# Substitutions in a minibinder against a death-on-curing family protein

The target is a death-on-curing family protein from Hyphomicrobiales, possibly a single domain of it.

Target sequence: MRYVTLQEALHIHAVLFKVYGGAAGIHDRGLIAAALLRPQTGYYTDLMEEASALWESLAMNQGFVDGNKRVAFACIFLDLNGFELTAGEEETIKFICGRLESGSFTKDTLDAWLRANTAPS

Starting minibinder: MEEARKKFREILREAFPEFADDPEFVELLNRGAEAFEKKFGSLDKVTLSDLANFVASFLIREYRRQ

The two are predicted to dock like this:
């Protein structure tokens, strides 16, 4: 299946919590569910645009407690669909912080960045 | 015992302690630990993101095997 279900997302979160630590739990399961449905609307043209929409929604609706889990989710979505992120953690953090500071953390800027920073796995 | 295999099992056991004695879960742990070791060899160069991505993706792929 191309998309991640809520049940799968909860399992992924349990793994991410164990790997990264940080704050326990999920702020709002409804917000996570809404973010997971966004890629499935038929509005987006390809996998990278879908991943960007997922990432933007998870980052902006704050269903998860910390930012490491939000980007990790986008990476896992891509991995399940045969792509992996090629940028290092330092480059990724710099991109995220820059887009947030400039007010341009949007699906379109995420899409451009993911296309430049992913490869088939 | 290989450190990479132990790390893979540790993460999933600690994330899902309620399944510790489930035979299907134990078998998933063993298959995943082997695959993780084959891909990365040792923990020396494995980043947290490599670890998180591999473990989570493996779990979901196994869940979807139907």
């Amino acid at each position: 299946m191309r998309y991640v279900t809520l049940q799968e997302a909860l399992h992924i979160h349990a793994v991410l919590f164990k790997v990264y630590g940080g704050a326990a739990g999920i702020h709002d399961r409804g917000l996570i569910a809404a973010a997971l449905l966004r890629p499935q609307t038929g509005y987006y043209t390809d996998l990278m645009e879908e991943a960007s929409a997922l990432w933007e929604s998870l980052a902006m609706n704050q269903g998860f407690v910390d930012g490491n889990k939000r980007v990790a989710f986008a990476c896992i979505f891509l991995d399940l669909n045969g792509f992996e992120l090629t940028a290092g953690e330092e480059e990724t953090i710099k991109f995220i912080c820059g887009r947030l500071e400039s007010g341009s953390f949007t699906k379109d800027t995420l899409d451009a960045w993911l296309r430049a920073n992913t490869a088939p796995s | 015992m290989e450190e990479a295999r132990k790390k893979f099992r540790e993460i999933l056991r600690e994330a899902f302690p309620e399944f510790a004695d489930d035979p299907e879960f134990v078998e998933l742990l063993n298959r995943g630990a082997e695959a993780f070791e084959k891909k990365f060899g040792s923990l020396d160069k494995v980043t947290l993101s490599d670890l998180a991505n591999f473990v989570a993706s493996f779990l979901i792929r196994e869940y979807r095997r139907q």

All structures here were computed, and every verdict on binding is a prediction from a modeled interface rather than a measurement.

## Around the target's Val19 and Asp79

Step 1 introduced I11V, E14R and L48I, and predicted binding was far weaker than for the starting design, the first incumbent. The binder's Ile11 and Leu48 had rested against target Val19, while its Glu14 formed a salt bridge with target Lys18. The variant could not be placed reliably. Arginine would turn that attraction into repulsion, though the reshaped hydrophobic side chains may also have mattered.

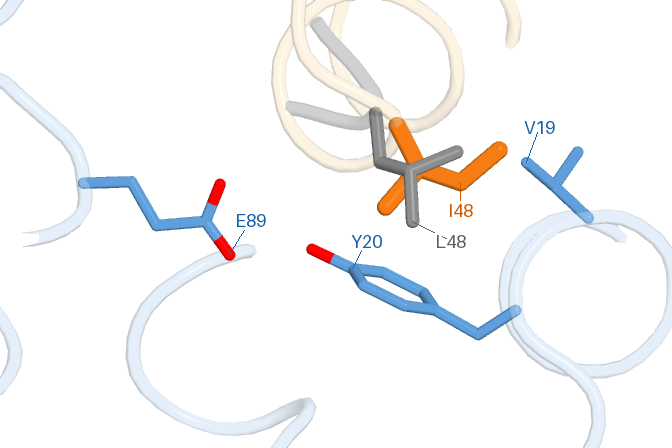
L48I beside target Val19, Tyr20 and Glu89, with the old side chain in gray, the new one in orange and target residues in blue. These views use one predicted model apiece and draw its polar contacts as dashes; the text goes by what most predictions agree on, which may be fewer bonds.

With S49F, N53E and S57N, step 2 was predicted to bind much worse. Binder Ser49 had met target Glu89, and both Asn53 and Ser57 had touched target Asp79, the asparagine through a hydrogen bond. No dependable binding mode emerged. A glutamate at 53 would set one carboxylate against another, a plausible cause among the three.

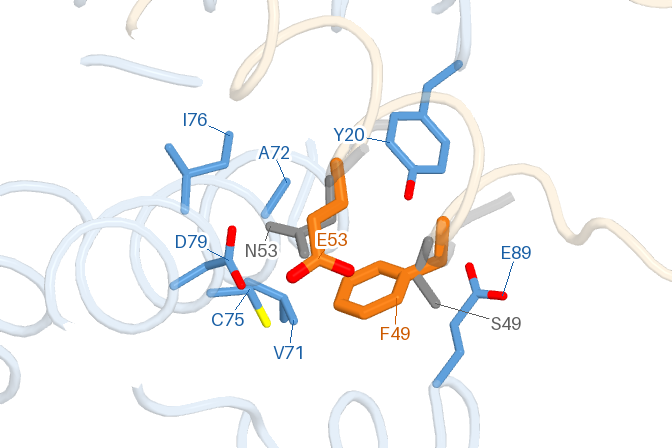
S49F and N53E with target Tyr20, Ala72, Ile76, Asp79 and Glu89.

Step 3 paired L59E with R61I, and predicted binding weakened sharply. Arg61, on the binder's third helix, had made a salt bridge and a backbone hydrogen bond to target Asp79 while lying against Leu80. Isoleucine can supply neither polar interaction, and Glu59 would bring a charge near target Val15. The model found no convincing complex.

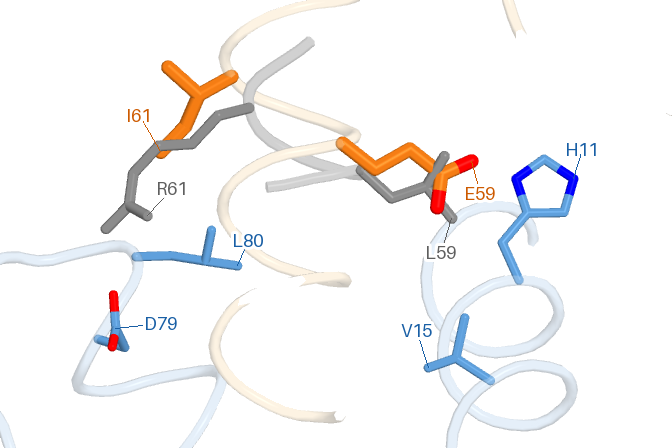
R61I and L59E, overlaid on the earlier pose, with target His11, Val15, Asp79 and Leu80.

A52S and L59A, in step 4, also gave far weaker predicted binding. Binder Ala52 had sat against target Val19 and Tyr20, whereas serine kept only Val19. Ala59 lost the leucine's faint contact with the target, and binder Phe16 came away from target Ala14 and Val15. The hydroxyl may have suited its hydrophobic surroundings poorly, or Leu59 may have been supporting the binder's own fold.

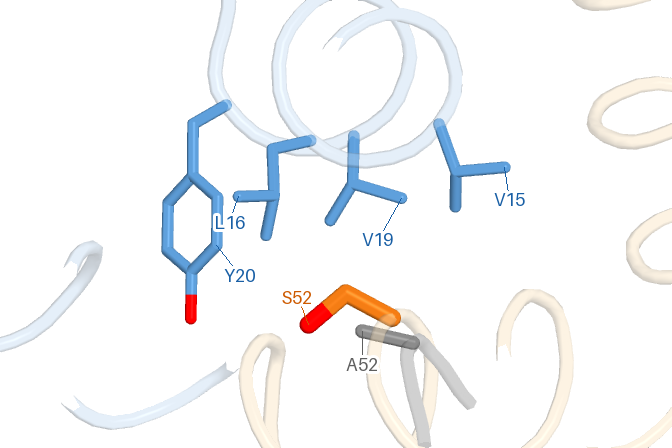
A52S with target Val15, Leu16, Val19 and Tyr20.

Step 5 combined F16T, S57F and Y63F and was predicted to bind much worse, leaving the incumbent in place. Phe16, in a binder loop, had covered target His11, Ala14 and Val15, a patch that threonine is probably too small to span. The other substitutions put a bulky ring beside target Asp79 and removed the hydroxyl suited to bonding with target Gln7. With no reliable pose, their effects could not be separated.

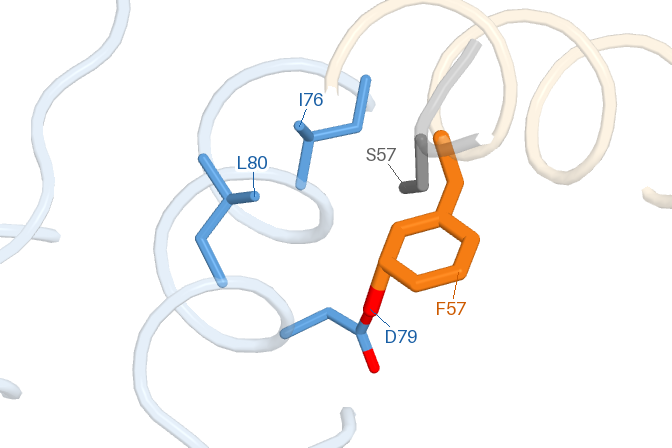
S57F with target Ile76, Asp79 and Leu80.

## Between the target's Tyr20 and Glu89

T47H and L48K made up step 6, and predicted binding was stronger, so this variant became the incumbent. Like the threonine before it, binder His47 only grazed target Glu89. Lys48, at the start of the third helix, kept the leucine's contacts with target Val19 and Tyr20. The local contacts therefore did not explain the gain. Lysine's long aliphatic stem can stand in for leucine, and its charge might suit the nearby Glu89, but no salt bridge appeared.

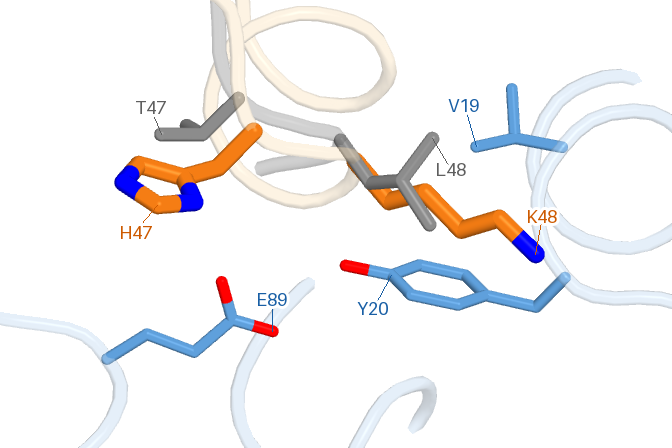
L48K and T47H with target Val19, Tyr20 and Glu89.

Step 7 tried I11F and K48S, and the design was predicted to bind far worse than the new incumbent. Both binder positions had leaned on target Val19. Serine would remove most of the packing surface at 48, while phenylalanine might crowd the first helix, and no credible complex was obtained.

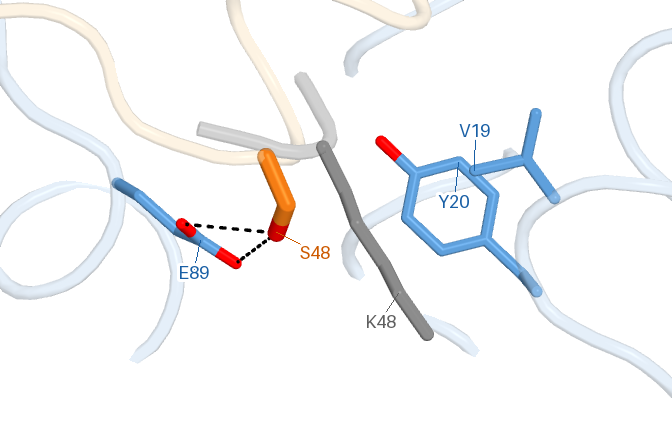
K48S with target Val19, Tyr20 and Glu89.

After F16W, A52L and L59M in step 8, predicted binding was much weaker. The binder's Ala52 already lay against target Val19 and Tyr20, so leucine probably lacked room, and tryptophan would enlarge the ring resting on target His11, Ala14 and Val15. Steric crowding was only an inference, since the binding mode was uncertain.

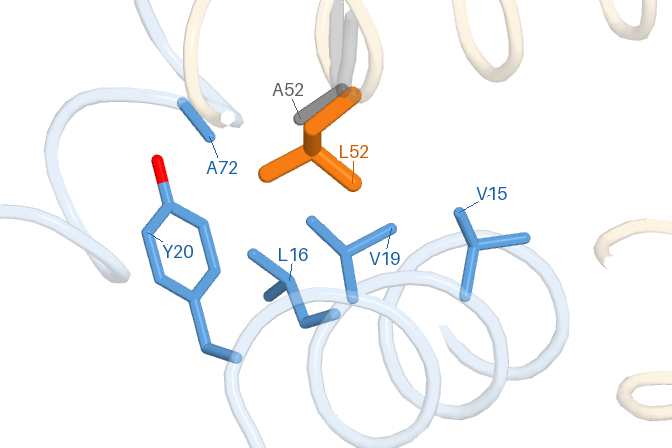
A52L with target Val15, Leu16, Val19, Tyr20 and Ala72.

## From the target's N-terminus to Tyr20

Step 9 brought E14D, K48E and R64M and was predicted to bind worse. Binder Asp14 still touched target Lys18, but Glu48 lost target Val19 and sat near the like charge of Glu89. Binder Arg64 had hydrogen-bonded to the backbone of target Met1 and Tyr3 and paired with Glu8; methionine merely lay against Gln7, Glu8 and His11. Binder Asn53 also let go of target Asp79. A new salt bridge from binder Lys39 to target Glu84 apparently could not compensate.

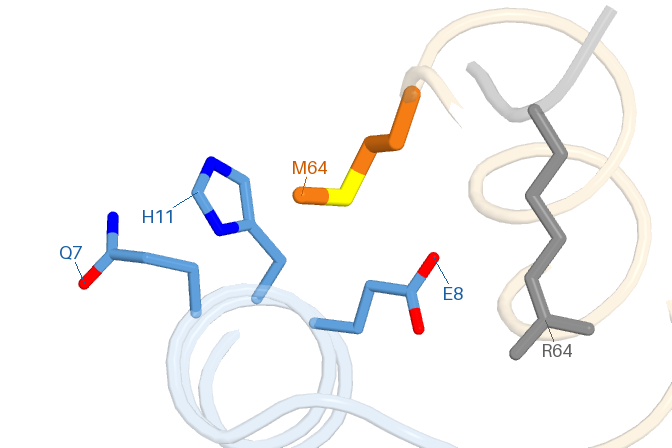
R64M with target Gln7, Glu8 and His11, the old binder overlaid on the new pose.

Predicted binding fell steeply with S49E and L51H in step 10. In the incumbent, binder Ser49 made a backbone hydrogen bond to target Tyr20, and Leu51 rested on target Val19. The variant had no trustworthy pose. Another acid near target Glu89, or a polar ring against the valine, could each have been responsible.

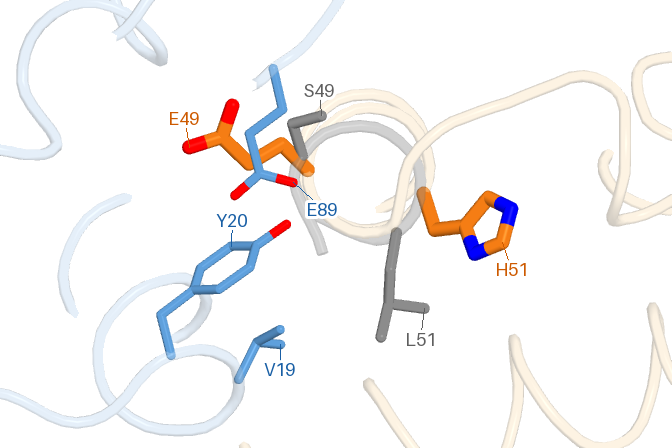
S49E and L51H with target Val19, Tyr20 and Glu89.

## The middle of the binder's third helix

Step 11, with A20K, A52G and N53T, left predicted binding essentially unchanged, and the incumbent stayed. Binder position 20 made no lasting contact with the target. Gly52 gave up the alanine's packing and only brushed target Val15, Leu16, Val19 and Ile76. Thr53 traded the hydrogen bond to target Asp79 for packing against Ile76 and Asp79, suggesting that this bond was dispensable.

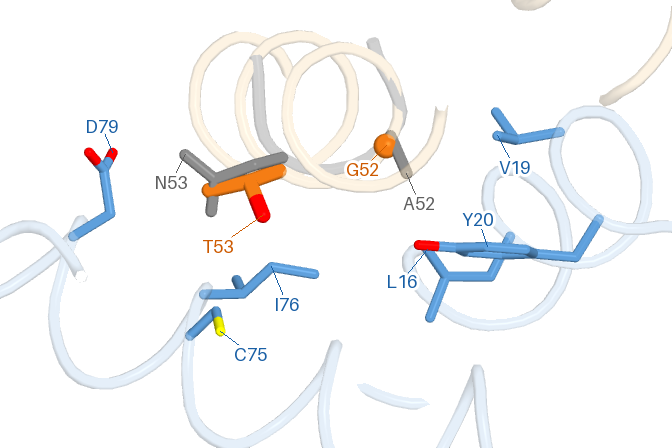
A52G and N53T with target Leu16, Val19, Tyr20, Cys75, Ile76 and Asp79.

L51R, L59M and I60Y followed in step 12, and the variant was predicted to bind far worse. Binder Ile60 had fitted among target Glu8, Ile12 and Leu80, where tyrosine may be too large. Arginine would also replace the hydrophobic partner of target Val19 with a charged one. The model could not settle on a complex.

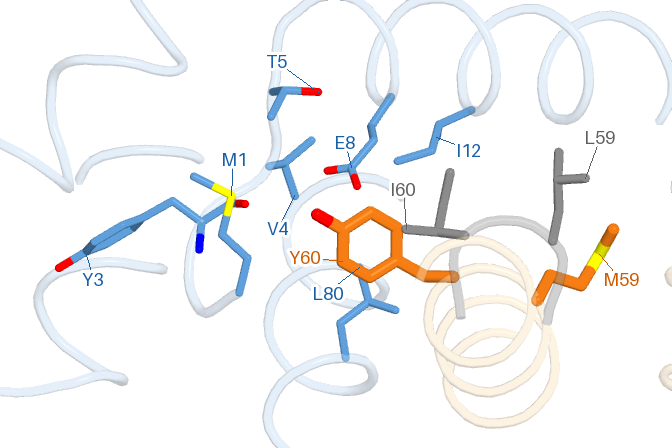
I60Y and L59M, overlaid on the earlier pose, with target Met1, Tyr3, Glu8, Ile12 and Leu80.

Step 13 made V26I, A52G and Y63L, was predicted to bind better, and took over as the incumbent. Binder Ile26 had no steady contact with the target, Leu63 lay on target His11 as the tyrosine had, and Gly52 again touched only lightly. Binder Lys39 gained a salt bridge to target Glu84, while Asn53 lost its packing on target Asp79 but kept the hydrogen bond. Glycine might let the helix sit closer, but it had also been present in the neutral step 11, so it could not be credited alone.

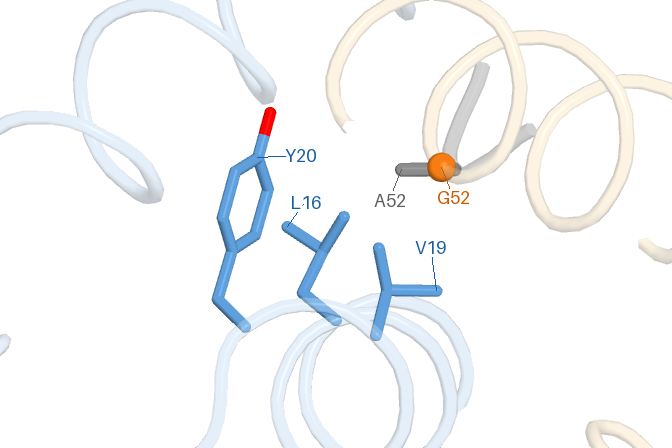
A52G with target Leu16, Val19 and Tyr20.

With E14R, G52Y and N53Y, step 14 had far weaker predicted binding. Two large rings replaced small residues on the helix face turned toward target Val19 and Asp79, and binder Arg14 again faced target Lys18. No reliable pose was found, consistent with crowding, repulsion or both.

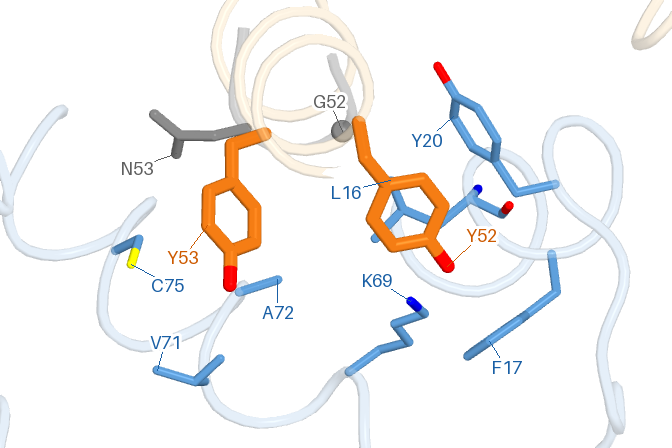
G52Y and N53Y with target Leu16, Phe17, Tyr20, Val71, Ala72 and Cys75.

Step 15 introduced L28F, N53V and V55A; predicted binding was about the same, and none was carried forward. Binder Val53 lost the hydrogen bond but packed against target Ala72, Cys75, Ile76 and Asp79. Meanwhile Ala55 nearly lost target Val15, binder Leu51 left target Val19, and binder Ile11 and Leu12 reached target Lys18 and Val15, respectively. Phe28 stayed off the interface. Gains and losses may have cancelled.

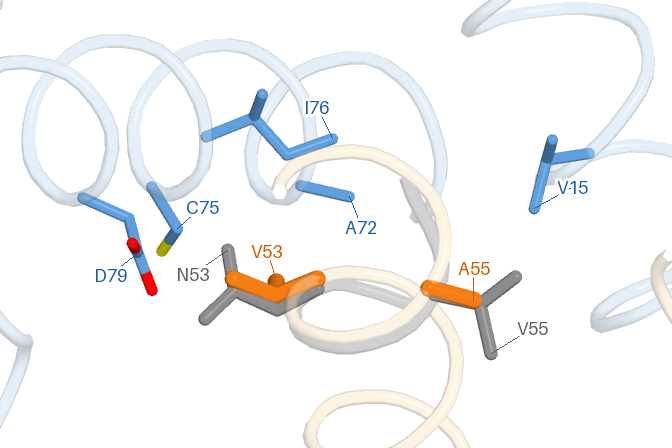
N53V and V55A with target Val15, Ala72, Cys75, Ile76 and Asp79.

## Along the target's acidic residues

A15L, N53H and R64I, in step 16, were predicted to bind much worse. Isoleucine could not reproduce binder Arg64's bonds to the target's N-terminal backbone and Glu8. Leu15 added bulk against target Ala14, and His53 put a ring beside target Asp79. Any of these might explain why the binder could not be positioned with confidence.

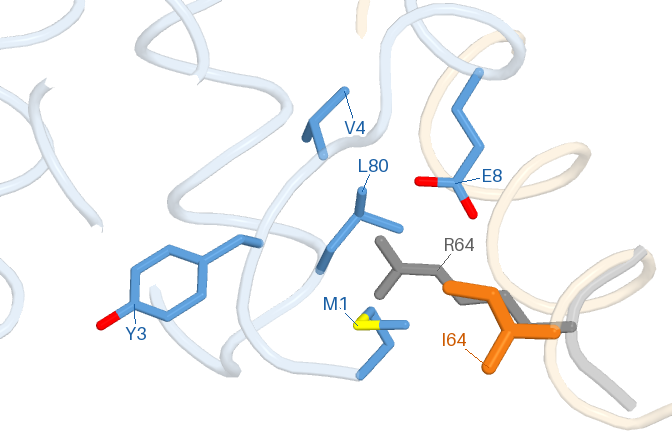
R64I, overlaid on the earlier pose, with target Met1, Tyr3, Val4, Glu8 and Leu80.

Step 17 combined H47N, S57K and L59Q, and predicted binding was far weaker. In the incumbent, binder His47 hydrogen-bonded to target Glu89, and Ser57 to target Asp79. Lysine would seem a natural partner for the aspartate, but may be too long for so close an approach. Gln59 also replaced a hydrophobic residue with a polar one, and no dependable complex remained to inspect.

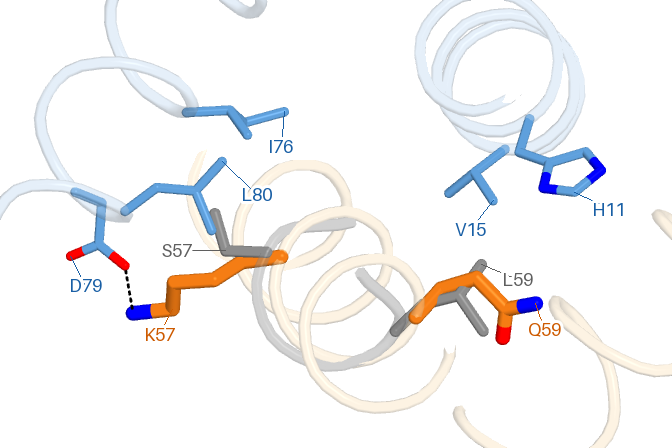
S57K and L59Q with target His11, Val15, Ile76, Asp79 and Leu80.

H47S, S49L and N53V, in step 18, gave stronger predicted binding and a new incumbent. Binder Ser47 touched target Glu89 without the histidine's hydrogen bond. Leu49 kept the backbone bond to target Tyr20, added one to Glu89 and reached Ala72, while Val53 lay against target Cys75, Ile76 and Asp79. The leucine and valine probably covered this partly hydrophobic surface better than serine and asparagine had, though neither was tested alone.

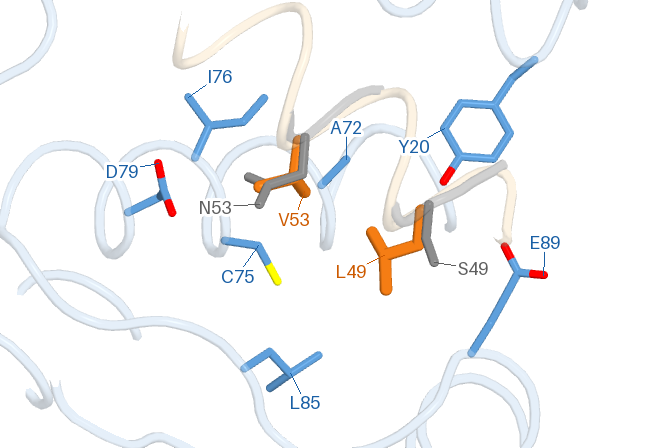
S49L and N53V with target Tyr20, Ala72, Cys75, Ile76, Asp79, Leu85 and Glu89.

## The interface as a whole

The step 18 design was the best overall. It carried V26I, T47S, L48K, S49L, A52G, N53V and Y63L relative to the start, and was predicted to bind far better, with a confidently modeled interface.

Final sequence: MEEARKKFREILREAFPEFADDPEFIELLNRGAEAFEKKFGSLDKVSKLDLGVFVASFLIRELRRQ

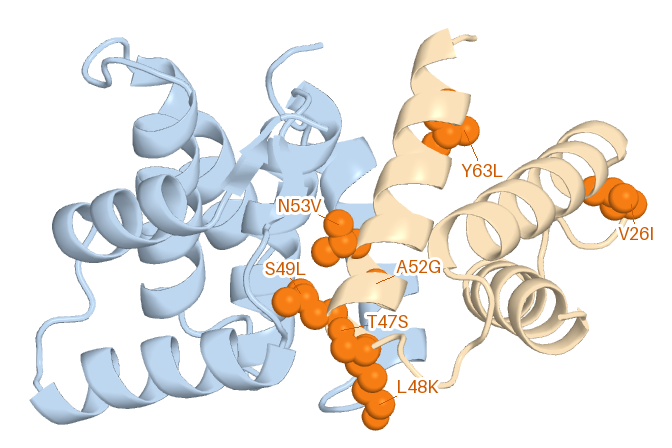
The final complex, with the target in pale blue, the binder in pale orange and the side chains that differ from the start as orange spheres.

Because substitutions always came in groups, the preferences at single positions remained inferences. The predictions favored a binder whose third helix lay closely along the target's hydrophobic surface, with glycine or alanine at 52, Ala56 against target Ile12, Val15 and Ile76, and a small Ser57 beside target Asp79. Medium aliphatic residues suited binder positions 49, 51, 53 and 60. Binder Ile11, Phe16 and Val55 completed the cover over the target helix bearing Val15 and Val19, and Lys48 lent its long stem to target Val19 and Tyr20.

Around that core, the predictions favored positive charges facing the target's acids: binder Arg61 to Asp79, Arg64 to Glu8 and the N-terminal backbone, and Lys39 to Glu84. They argued against acids at binder positions 48, 49 and 53, arginine at 14, bulky side chains at 52 and 57, and aromatic rings at 49, 53 and 60. They also favored keeping Leu59: it scarcely touched the target, yet every variant that replaced it was predicted to bind far worse.